# Nanobody Recognition of a RelE/StbE-Family Toxin from Myxococcales

The binder covers a surface built mostly from helices, where basic side chains surround a smaller apolar area and a single acidic residue sits to one side. The surface belongs to a type II toxin-antitoxin system mRNA interferase toxin of the RelE/StbE family, from a Myxococcales bacterium. The binder is a nanobody of 113 residues, which meets this surface with its three CDR loops and part of its framework. All structures and all effects on binding reported here are computed by a prediction model; none is measured in a laboratory.

Target sequence: MNLTRRVQKQILKLPAHVQRKLLTWSRMVGKLGLEEVRKVPGWHDEPLVGPRRDSRSIRLSRAYRAMYRVVQDRGEEVVSVEEVNKHDY

Starting binder sequence: DVQLQASGGGSVQAGGSLRLSCVASQNLKSIDILGWYRQVPGSQRERVALIVGDDTFYAGSVEGRFTISRDNAKNSIYLQMNNLKPEDSAVYYCRAYASRSYWGQGTQVTVSS

Predicted structure:
């Protein structure tokens, strides 16, 4: 799993339970594969629309979602976390 | 390699309870992902419940009725199944993901109406 420098800085500012949830997702993807993890309904894995149509989001908590896409790196598919957003409610 | 021995299946009336057990050959503390799956003949195995670190995940059809847990001292994984329904009838398999996936041999659960 790849993280941009911007996302790494975002992660350090997140509440501890959100950071733990992102780590849990990363461990599941690394061990079970993305296809199996997408079938887990608690992640609420949804495609984005418009200019980000190659990206998807997952739910980390009521207030936070992570955005990711799958990229090719040296002939292998790699999951790249692009952004972590807070939803105000 | 991790060897898993599943047990605790049986026949029960609808609304009843069963507790499945799965004993592992190695220390569960080092295993990243533990789970229970089920399969009816002619279908693919479906995920019932997972433990990943401190988090648990359930299929929607069993949430609120089933509880996955582990006991590291006994190297065991459990599935407490309450308010059982006929559609819960299946062979239940435990799974441990260490360096790769390992599966128990299954235990039959039969729920009669």
């Amino acid at each position: 799993m790849n993280l941009t420098r911007r996302v790494q800085k975002q992660i350090l500012k997140l509440p501890a339970h959100v950071q733990r949830k992102l780590l849990t997702w990363s461990r599941m993807v690394g061990k079970l594969g993305l296809e199996e993890v997408r079938k887990v309904p608690g992640w609420h894995d949804e495609p984005l629309v418009g200019p980000r149509r190659d990206s998807r989001s997952i739910r980390l908590s009521r207030a936070y979602r992570a955005m990711y896409r799958v990229v090719q790196d040296r002939g292998e598919e790699v999951v790249s976390v692009e952004e972590v957003n807070k939803h105000d409610y | 390699d991790v060897q898993l021995q599943a047990s605790g299946g049986g026949s029960v009336q609808a609304g009843g309870s069963l507790r499945l057990s799965c004993v592992a050959s190695q220390n569960l503390k080092s295993i990243d992902i533990l789970g229970w799956y089920r399969q009816v003949p002619g279908s693919q195995r479906e995920r019932v419940a997972l433990i990943v670190g401190d988090d648990t995940f359930y299929a929607g059809s069993v949430e609120g009725r089933f509880t996955i847990s582990r006991d590291n001292a006994k190297n065991s994984i459990y599935l407490q199944m309450n308010n059982l329904k006929p559609e819960d009838s299946a062979v239940y398999y435990c799974r441990a993901y260490a360096s790769r996936s390992y599966w128990g041999q299954g235990t039959q659960v039969t729920v009669s109406s």

## The starting interface

The target's basic residues are R20, K21, R27, K31 and K39; its acidic one is E36. The apolar area includes M28, L32, V40 and W43, with T24 beside it.

In the starting design, binder D55 (CDR2) forms salt bridges with target R20 and K21 and a hydrogen bond with T24. Binder F57, also in CDR2, lies against T24, M28, V40 and W43, and V52 touches T24 and M28. In CDR1, D32 pairs with target K31, and I33 rests on K31 and L32. From the framework, Y37 hydrogen-bonds to E36, while R47 hydrogen-bonds to the backbone of K39 and contacts V40. In CDR3, R95 forms a salt bridge with E36, and Y97 sits on K31.

Each trial is compared with the reference, the best design so far. A mutation enters the reference only when it is predicted to improve it.

## CDR3 over K31

Trial 1 tests Y97→D. In the reference, the Y97 side chain hydrogen-bonds to the backbone of target K31 and lies against that residue. Due to Y97→D, the interaction is predicted to be undermined, by a plain margin, and the reference is unchanged. The model does not settle on a reliable placement for D97, so its contacts cannot be read. A likely reason is that aspartate, small and charged, lacks the broad surface that tyrosine lays on K31; its opposite charge does not appear to compensate.

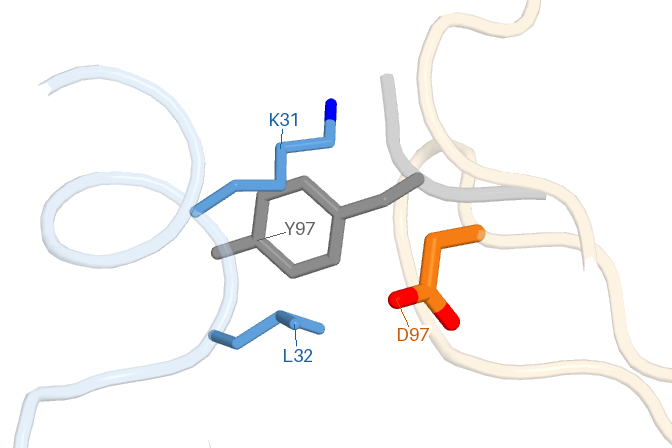
Close-up of Y97→D with target residues K31 and L32; the old side chain is gray, the new one orange and the target's residues blue. Each close-up shows one of several predicted models, with close polar atoms joined by dashes; the description keeps to bonds found in a majority of the models.

Trial 2 tests Y97→H at the same position, replacing the same contacts with K31. Against the target, Y97→H makes for a worse binder in the prediction, again plainly, and Y97 stays. The placement of H97 is also too uncertain to interpret. Histidine keeps a ring, but a smaller and more polar one, which probably suits this spot less well.

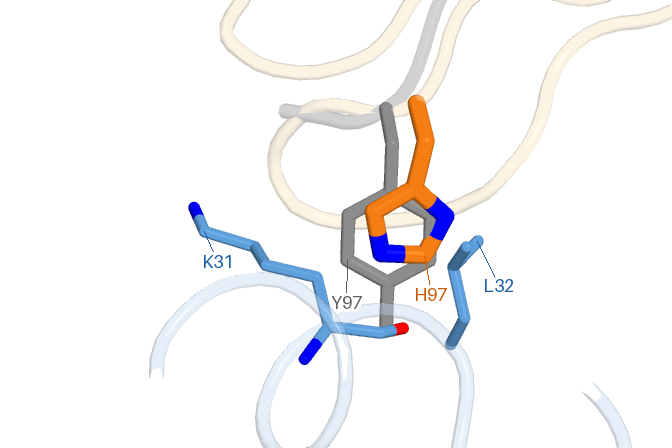
Close-up of Y97→H with target residues K31 and L32.

## CDR2 over T24 and M28

Trial 3 tests F57→H. F57 is the binder's main apolar contact, touching target T24, M28, V40 and W43. Scored F57→H. Verdict: a predicted loss, plain in size, and the reference keeps F57. No dependable position emerges for H57. The probable cause is polarity: histidine exchanges a fully apolar ring for one with nitrogen atoms, next to target residues that are largely apolar.

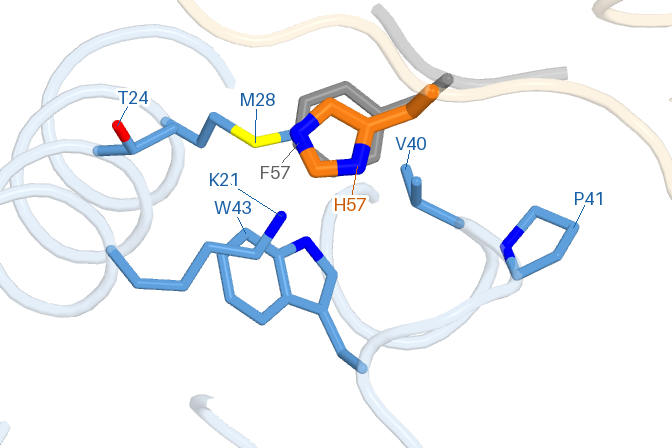
Close-up of F57→H with target residues K21, T24, M28, V40, P41 and W43.

Trial 4 tests V52→A, a shortening of the side chain that touches target T24 and M28. By the model's reckoning, the V52→A variant is a stronger binder than the reference, by a plain margin, and A52 is carried forward. A52 keeps its contact with M28 and gives up the one with T24. Elsewhere, R47 gains a salt bridge with E36, Y97 reaches L32, and the backbone of A98 hydrogen-bonds to K31. In exchange, D32 loses its salt bridge with K31, Y37 its hydrogen bond to E36, and D55 its salt bridge with R20. The smaller side chain may let the binder settle differently, but with contacts both won and lost, the list does not establish the reason.

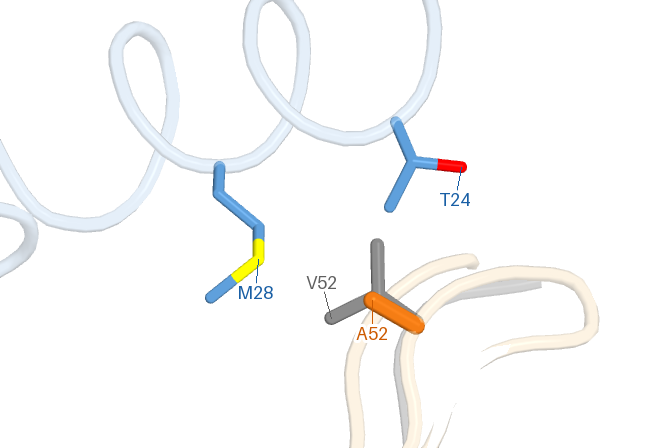
Close-up of V52→A with target residues T24 and M28.

## CDR3 over K31 and L32

Trial 5 tests Y97→V. In the new reference, Y97 lies against target K31 and L32. Due to Y97→V, the interaction is predicted to be reinforced, plainly, and V97 joins A52 in the reference. V97 touches the same two residues. Y37 regains its hydrogen bond to E36 and R95 forms a salt bridge with E36, while R47 loses its own salt bridge there. Valine is compact and wholly apolar, which probably suits L32 and the carbon chain of K31.

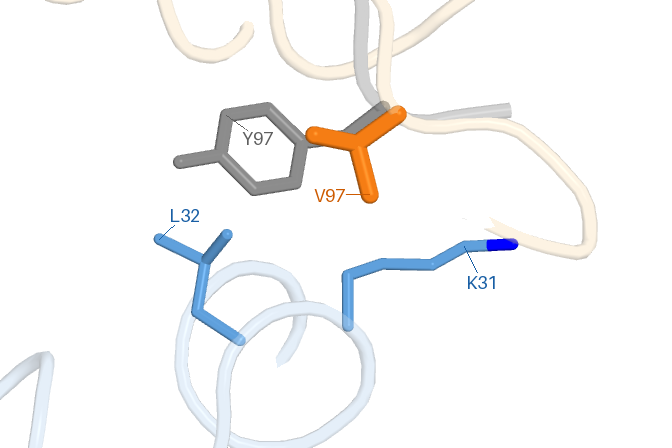
Close-up of Y97→V with target residues K31 and L32.

## The apolar floor and the K31 charge

Trial 6 tests L50→M in CDR2. L50 makes only slight contact with target M28, L32 and V40. Against the target, L50→M makes for a binder predicted to be about as good, and the reference keeps L50. M50 rests more firmly on M28, and R47 gains a salt bridge with E36, but the backbone hydrogen bond from A98 to K31 disappears. Leucine and methionine are both apolar and similar in size, which may be why the exchange matters little.

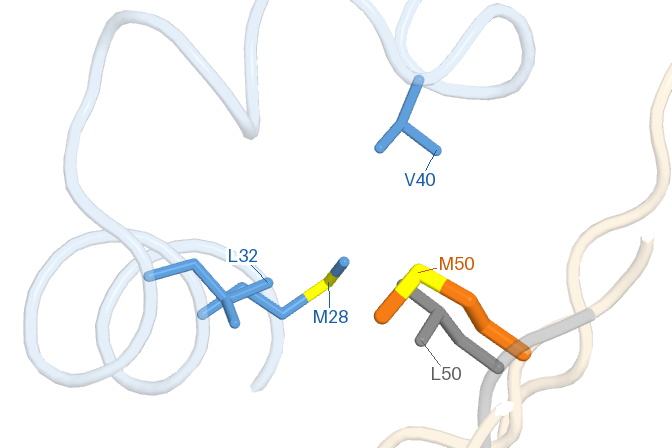
Close-up of L50→M with target residues M28, L32 and V40.

Trial 7 tests I31→D in CDR1, where the binder's I31 has no steady contact with the target. Scored I31→D. Verdict: a predicted gain, plain in size, and D31 enters the reference alongside A52 and V97. D31 forms a salt bridge with target K31. The likely reason is simple charge pairing: an acidic residue replaces an idle apolar one close to a basic side chain.

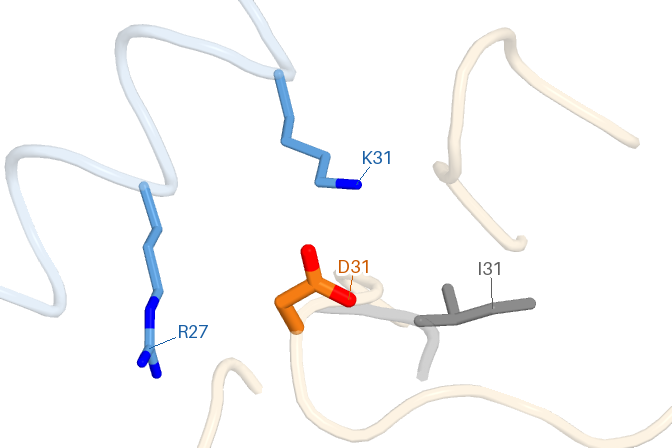
Close-up of I31→D with target residues R27 and K31, the old binder laid onto the new pose.

## CDR2 at M28, V40 and W43

Trial 8 tests F57→L. In the current reference, F57 lies against target M28, V40 and W43. By the model's reckoning, the F57→L variant is a much weaker binder than the reference, and F57 stays. The model finds no trustworthy arrangement for L57. Leucine is apolar but has no aromatic ring, so apolar character alone is probably not enough here.

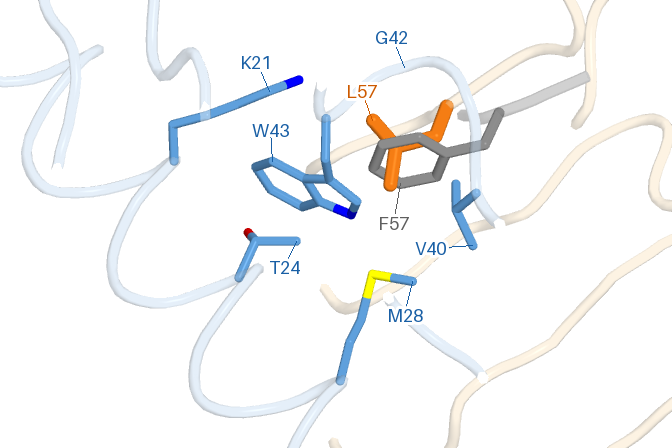
Close-up of F57→L with target residues K21, T24, M28, V40, G42 and W43.

Trial 9 tests F57→Y, which keeps the ring over M28, V40 and W43 and adds a hydroxyl group. Due to F57→Y, the interaction is predicted to be undermined, plainly, and the reference is unchanged. Y57 holds all three contacts and gains a hydrogen bond to target K21. Neighboring D55, however, loses both its hydrogen bond to T24 and its contact with that residue. The added polar group seems to cost more than its new bond returns.

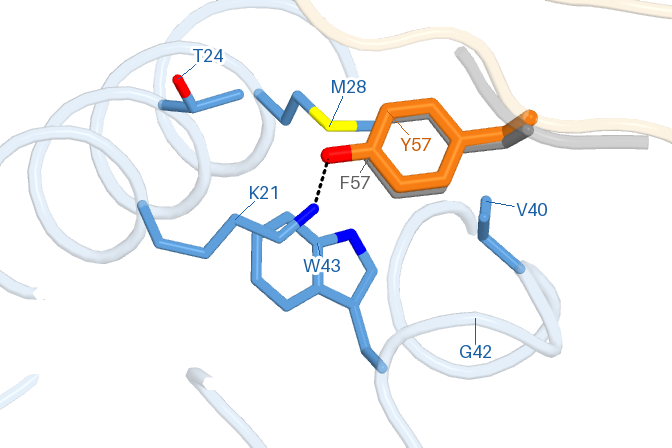
Close-up of F57→Y with target residues K21, T24, M28, V40, G42 and W43.

## The charged edge of CDR2

Trial 10 tests D55→N. D55 forms salt bridges with target R20 and K21, hydrogen-bonds to T24, and touches both K21 and T24. Against the target, D55→N makes for a worse binder in the prediction, by a plain margin, and D55 stays. N55 retains only its contact with K21, although R47 gains a salt bridge with E36. Asparagine is close to aspartate in size but uncharged, so the lost pairing with two basic residues is the likely cause.

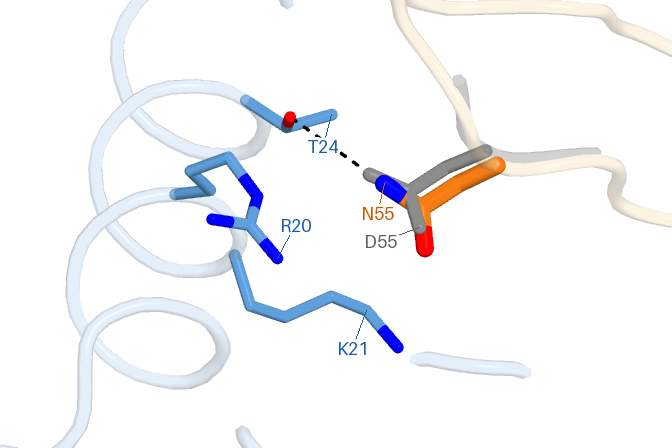
Close-up of D55→N with target residues R20, K21 and T24.

Trial 11 tests D54→I, beside D55. D54 merely grazes target R20. Scored D54→I. Verdict: predicted neutral, and the reference keeps D54. I54 lies more fully against R20, while D55 loses its salt bridge with K21. The added contact may offset the lost one.

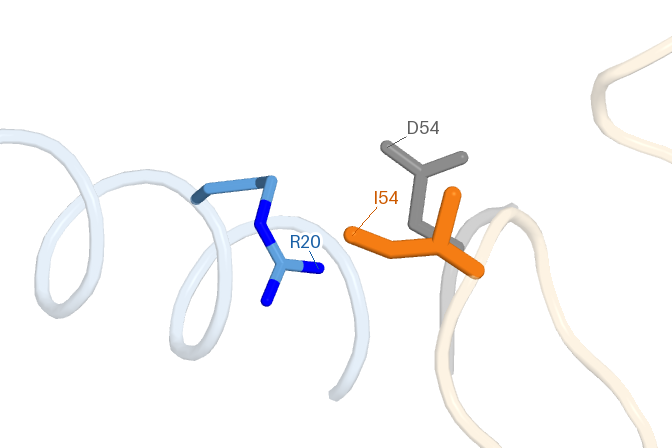
Close-up of D54→I with target residue R20.

## The aromatic position in CDR2

Trial 12 tests F57→W, a larger aromatic residue in place of the ring on M28, V40 and W43. By the model's reckoning, the F57→W variant is a far weaker binder than the reference, which therefore keeps F57. W57 holds those contacts and adds T24, and R47 gains a salt bridge with E36. Yet A52 loses M28 and D55 loses its contact with T24. The larger side chain may crowd its neighbors, though the contacts do not fully explain so large a drop.

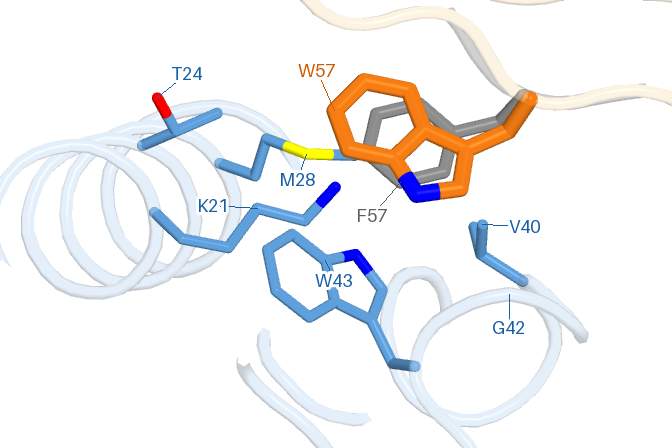
Close-up of F57→W with target residues K21, T24, M28, V40, G42 and W43.

## The tip of CDR3

Trial 13 tests S99→T. S99 has only a marginal contact with target K31. Due to S99→T, the interaction is predicted to be essentially undisturbed, and S99 stays in the reference. T99 has the same marginal contact. One extra methyl group at a position that contributes so little probably has little to act on.

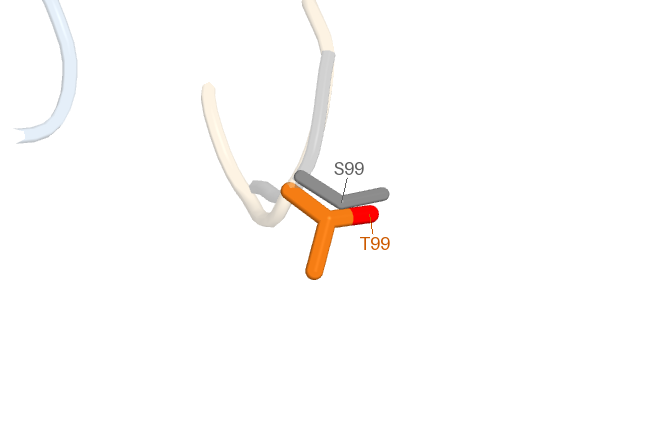
Close-up of S99→T, with no target residue close enough to be drawn.

Trial 14 tests A98→D. A98 contributes through its backbone, which hydrogen-bonds to target K31. Against the target, A98→D makes for a binder predicted to be roughly unchanged, and the reference keeps A98. The backbone of D98 makes the same hydrogen bond. The new acidic side chain shows no salt bridge with K31, which may be why its charge brings no benefit.

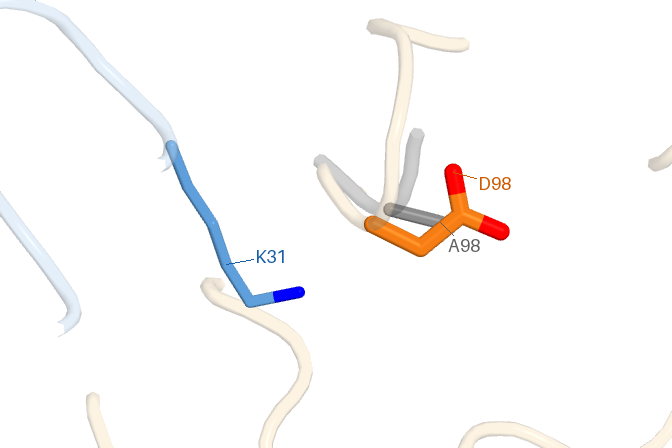
Close-up of A98→D with target residue K31.

## CDR2 across its whole footprint

Trial 15 tests F57→I, again replacing the ring that lies on target M28, V40 and W43. Scored F57→I. Verdict: a large predicted loss, and F57 stays. The position of I57 is too uncertain to describe. Isoleucine is apolar but not aromatic, so the missing ring is the probable reason.

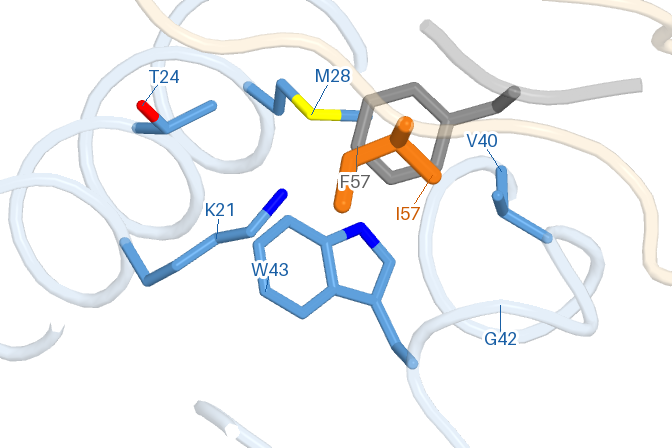
Close-up of F57→I with target residues K21, T24, M28, V40, G42 and W43.

Trial 16 tests L50→F, where leucine only lightly meets target M28, L32 and V40. By the model's reckoning, the L50→F variant is a much weaker binder than the reference, and L50 stays. F50 makes firmer contact with M28 and V40, while D55 loses its contact with K21. The bulkier ring may be too large for the space, but the contacts alone do not account for the size of the loss.

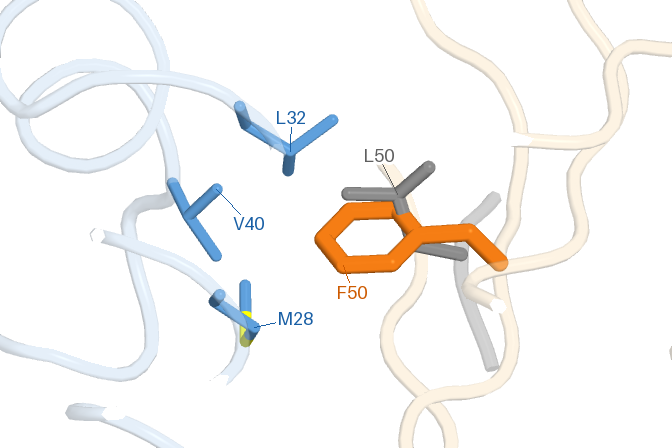
Close-up of L50→F with target residues M28, L32 and V40.

Trial 17 tests D54→Q, at the residue that grazes target R20. Due to D54→Q, the interaction is predicted to be largely undisturbed, and the reference keeps D54. Q54 lies against R20 and F57 gains contact with K21, but D55 loses its salt bridge with K21. Gains and losses plausibly cancel.

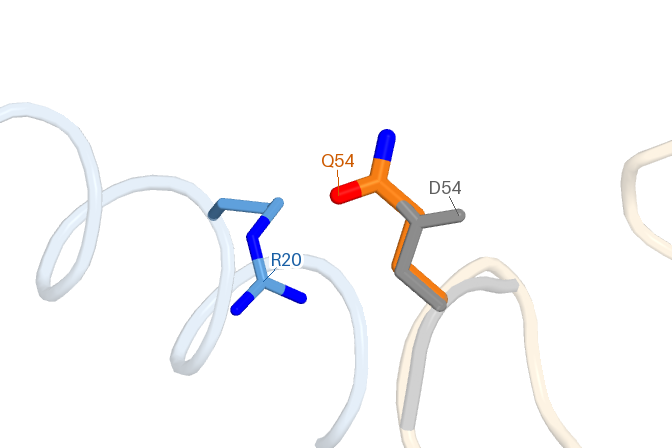
Close-up of D54→Q with target residue R20.

Trial 18 tests A52→R, which puts a long, charged side chain where alanine touches target M28. Against the target, A52→R makes for a worse binder in the prediction, plainly so, and A52 stays. The whole binder shifts: R52 now only skims target L3, Q8, I11, L12 and L23. D31 gains a salt bridge with R27, but Y37 loses its hydrogen bond to E36, R47 its hydrogen bond to the backbone of K39, and D55 its contact with K21. Arginine is probably too long and too polar for the place alanine occupies.

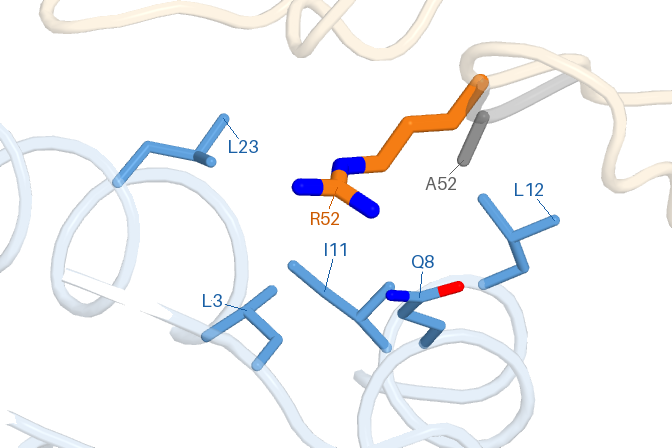
Close-up of A52→R with target residues L3, Q8, I11, L12 and L23, the old binder laid onto the new pose.

## The final design

The best design carries V52→A, Y97→V and I31→D. It is predicted to bind far better than the start, and the model is moderately confident in its interface.

Final binder sequence: DVQLQASGGGSVQAGGSLRLSCVASQNLKSDDILGWYRQVPGSQRERVALIAGDDTFYAGSVEGRFTISRDNAKNSIYLQMNNLKPEDSAVYYCRAVASRSYWGQGTQVTVSS

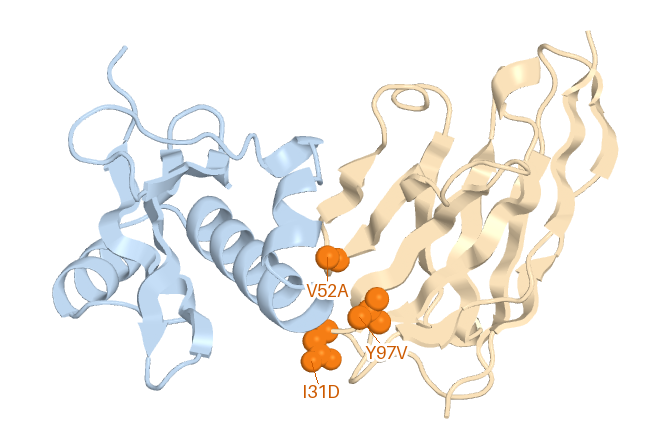
The whole final complex, with the target pale blue, the binder pale orange, and the side chains that differ from the start shown as orange spheres.

## What this target wants from a binder

The predictions favor an apolar center flanked by acidic residues. At the center, position 57 calls for phenylalanine: histidine and tyrosine are predicted to be worse, and leucine, isoleucine and tryptophan much worse. An aromatic ring of the right size, free of polar groups, is the reading that fits all five. Beside it, position 52 favors a small residue, with alanine ahead of both valine and arginine. Position 50 accepts leucine or methionine but not the bulk of phenylalanine.

Around this center, the target's basic residues favor acidic partners. D55 faces R20 and K21, and removing its charge is predicted to weaken binding; D31 is predicted to help by pairing with K31. More acid is not always better, since aspartate is predicted to be harmful at position 97 and to add nothing at position 98. Position 97 instead favors compact, apolar valine over K31 and L32, ahead of tyrosine, with histidine also worse than tyrosine.

Positions 54, 98 and 99 tolerate the few changes tried, so they offer freedom rather than clear gains. I33, Y37, R47 and R95 also contact the target in the final design, the last three through polar or charged contacts with E36 or K39, but no trial changes them, so their importance remains open. What the predictions advise against is polarity at positions 57 and 97, excess bulk at 50, 52 and 57, and loss of the negative charge at 55.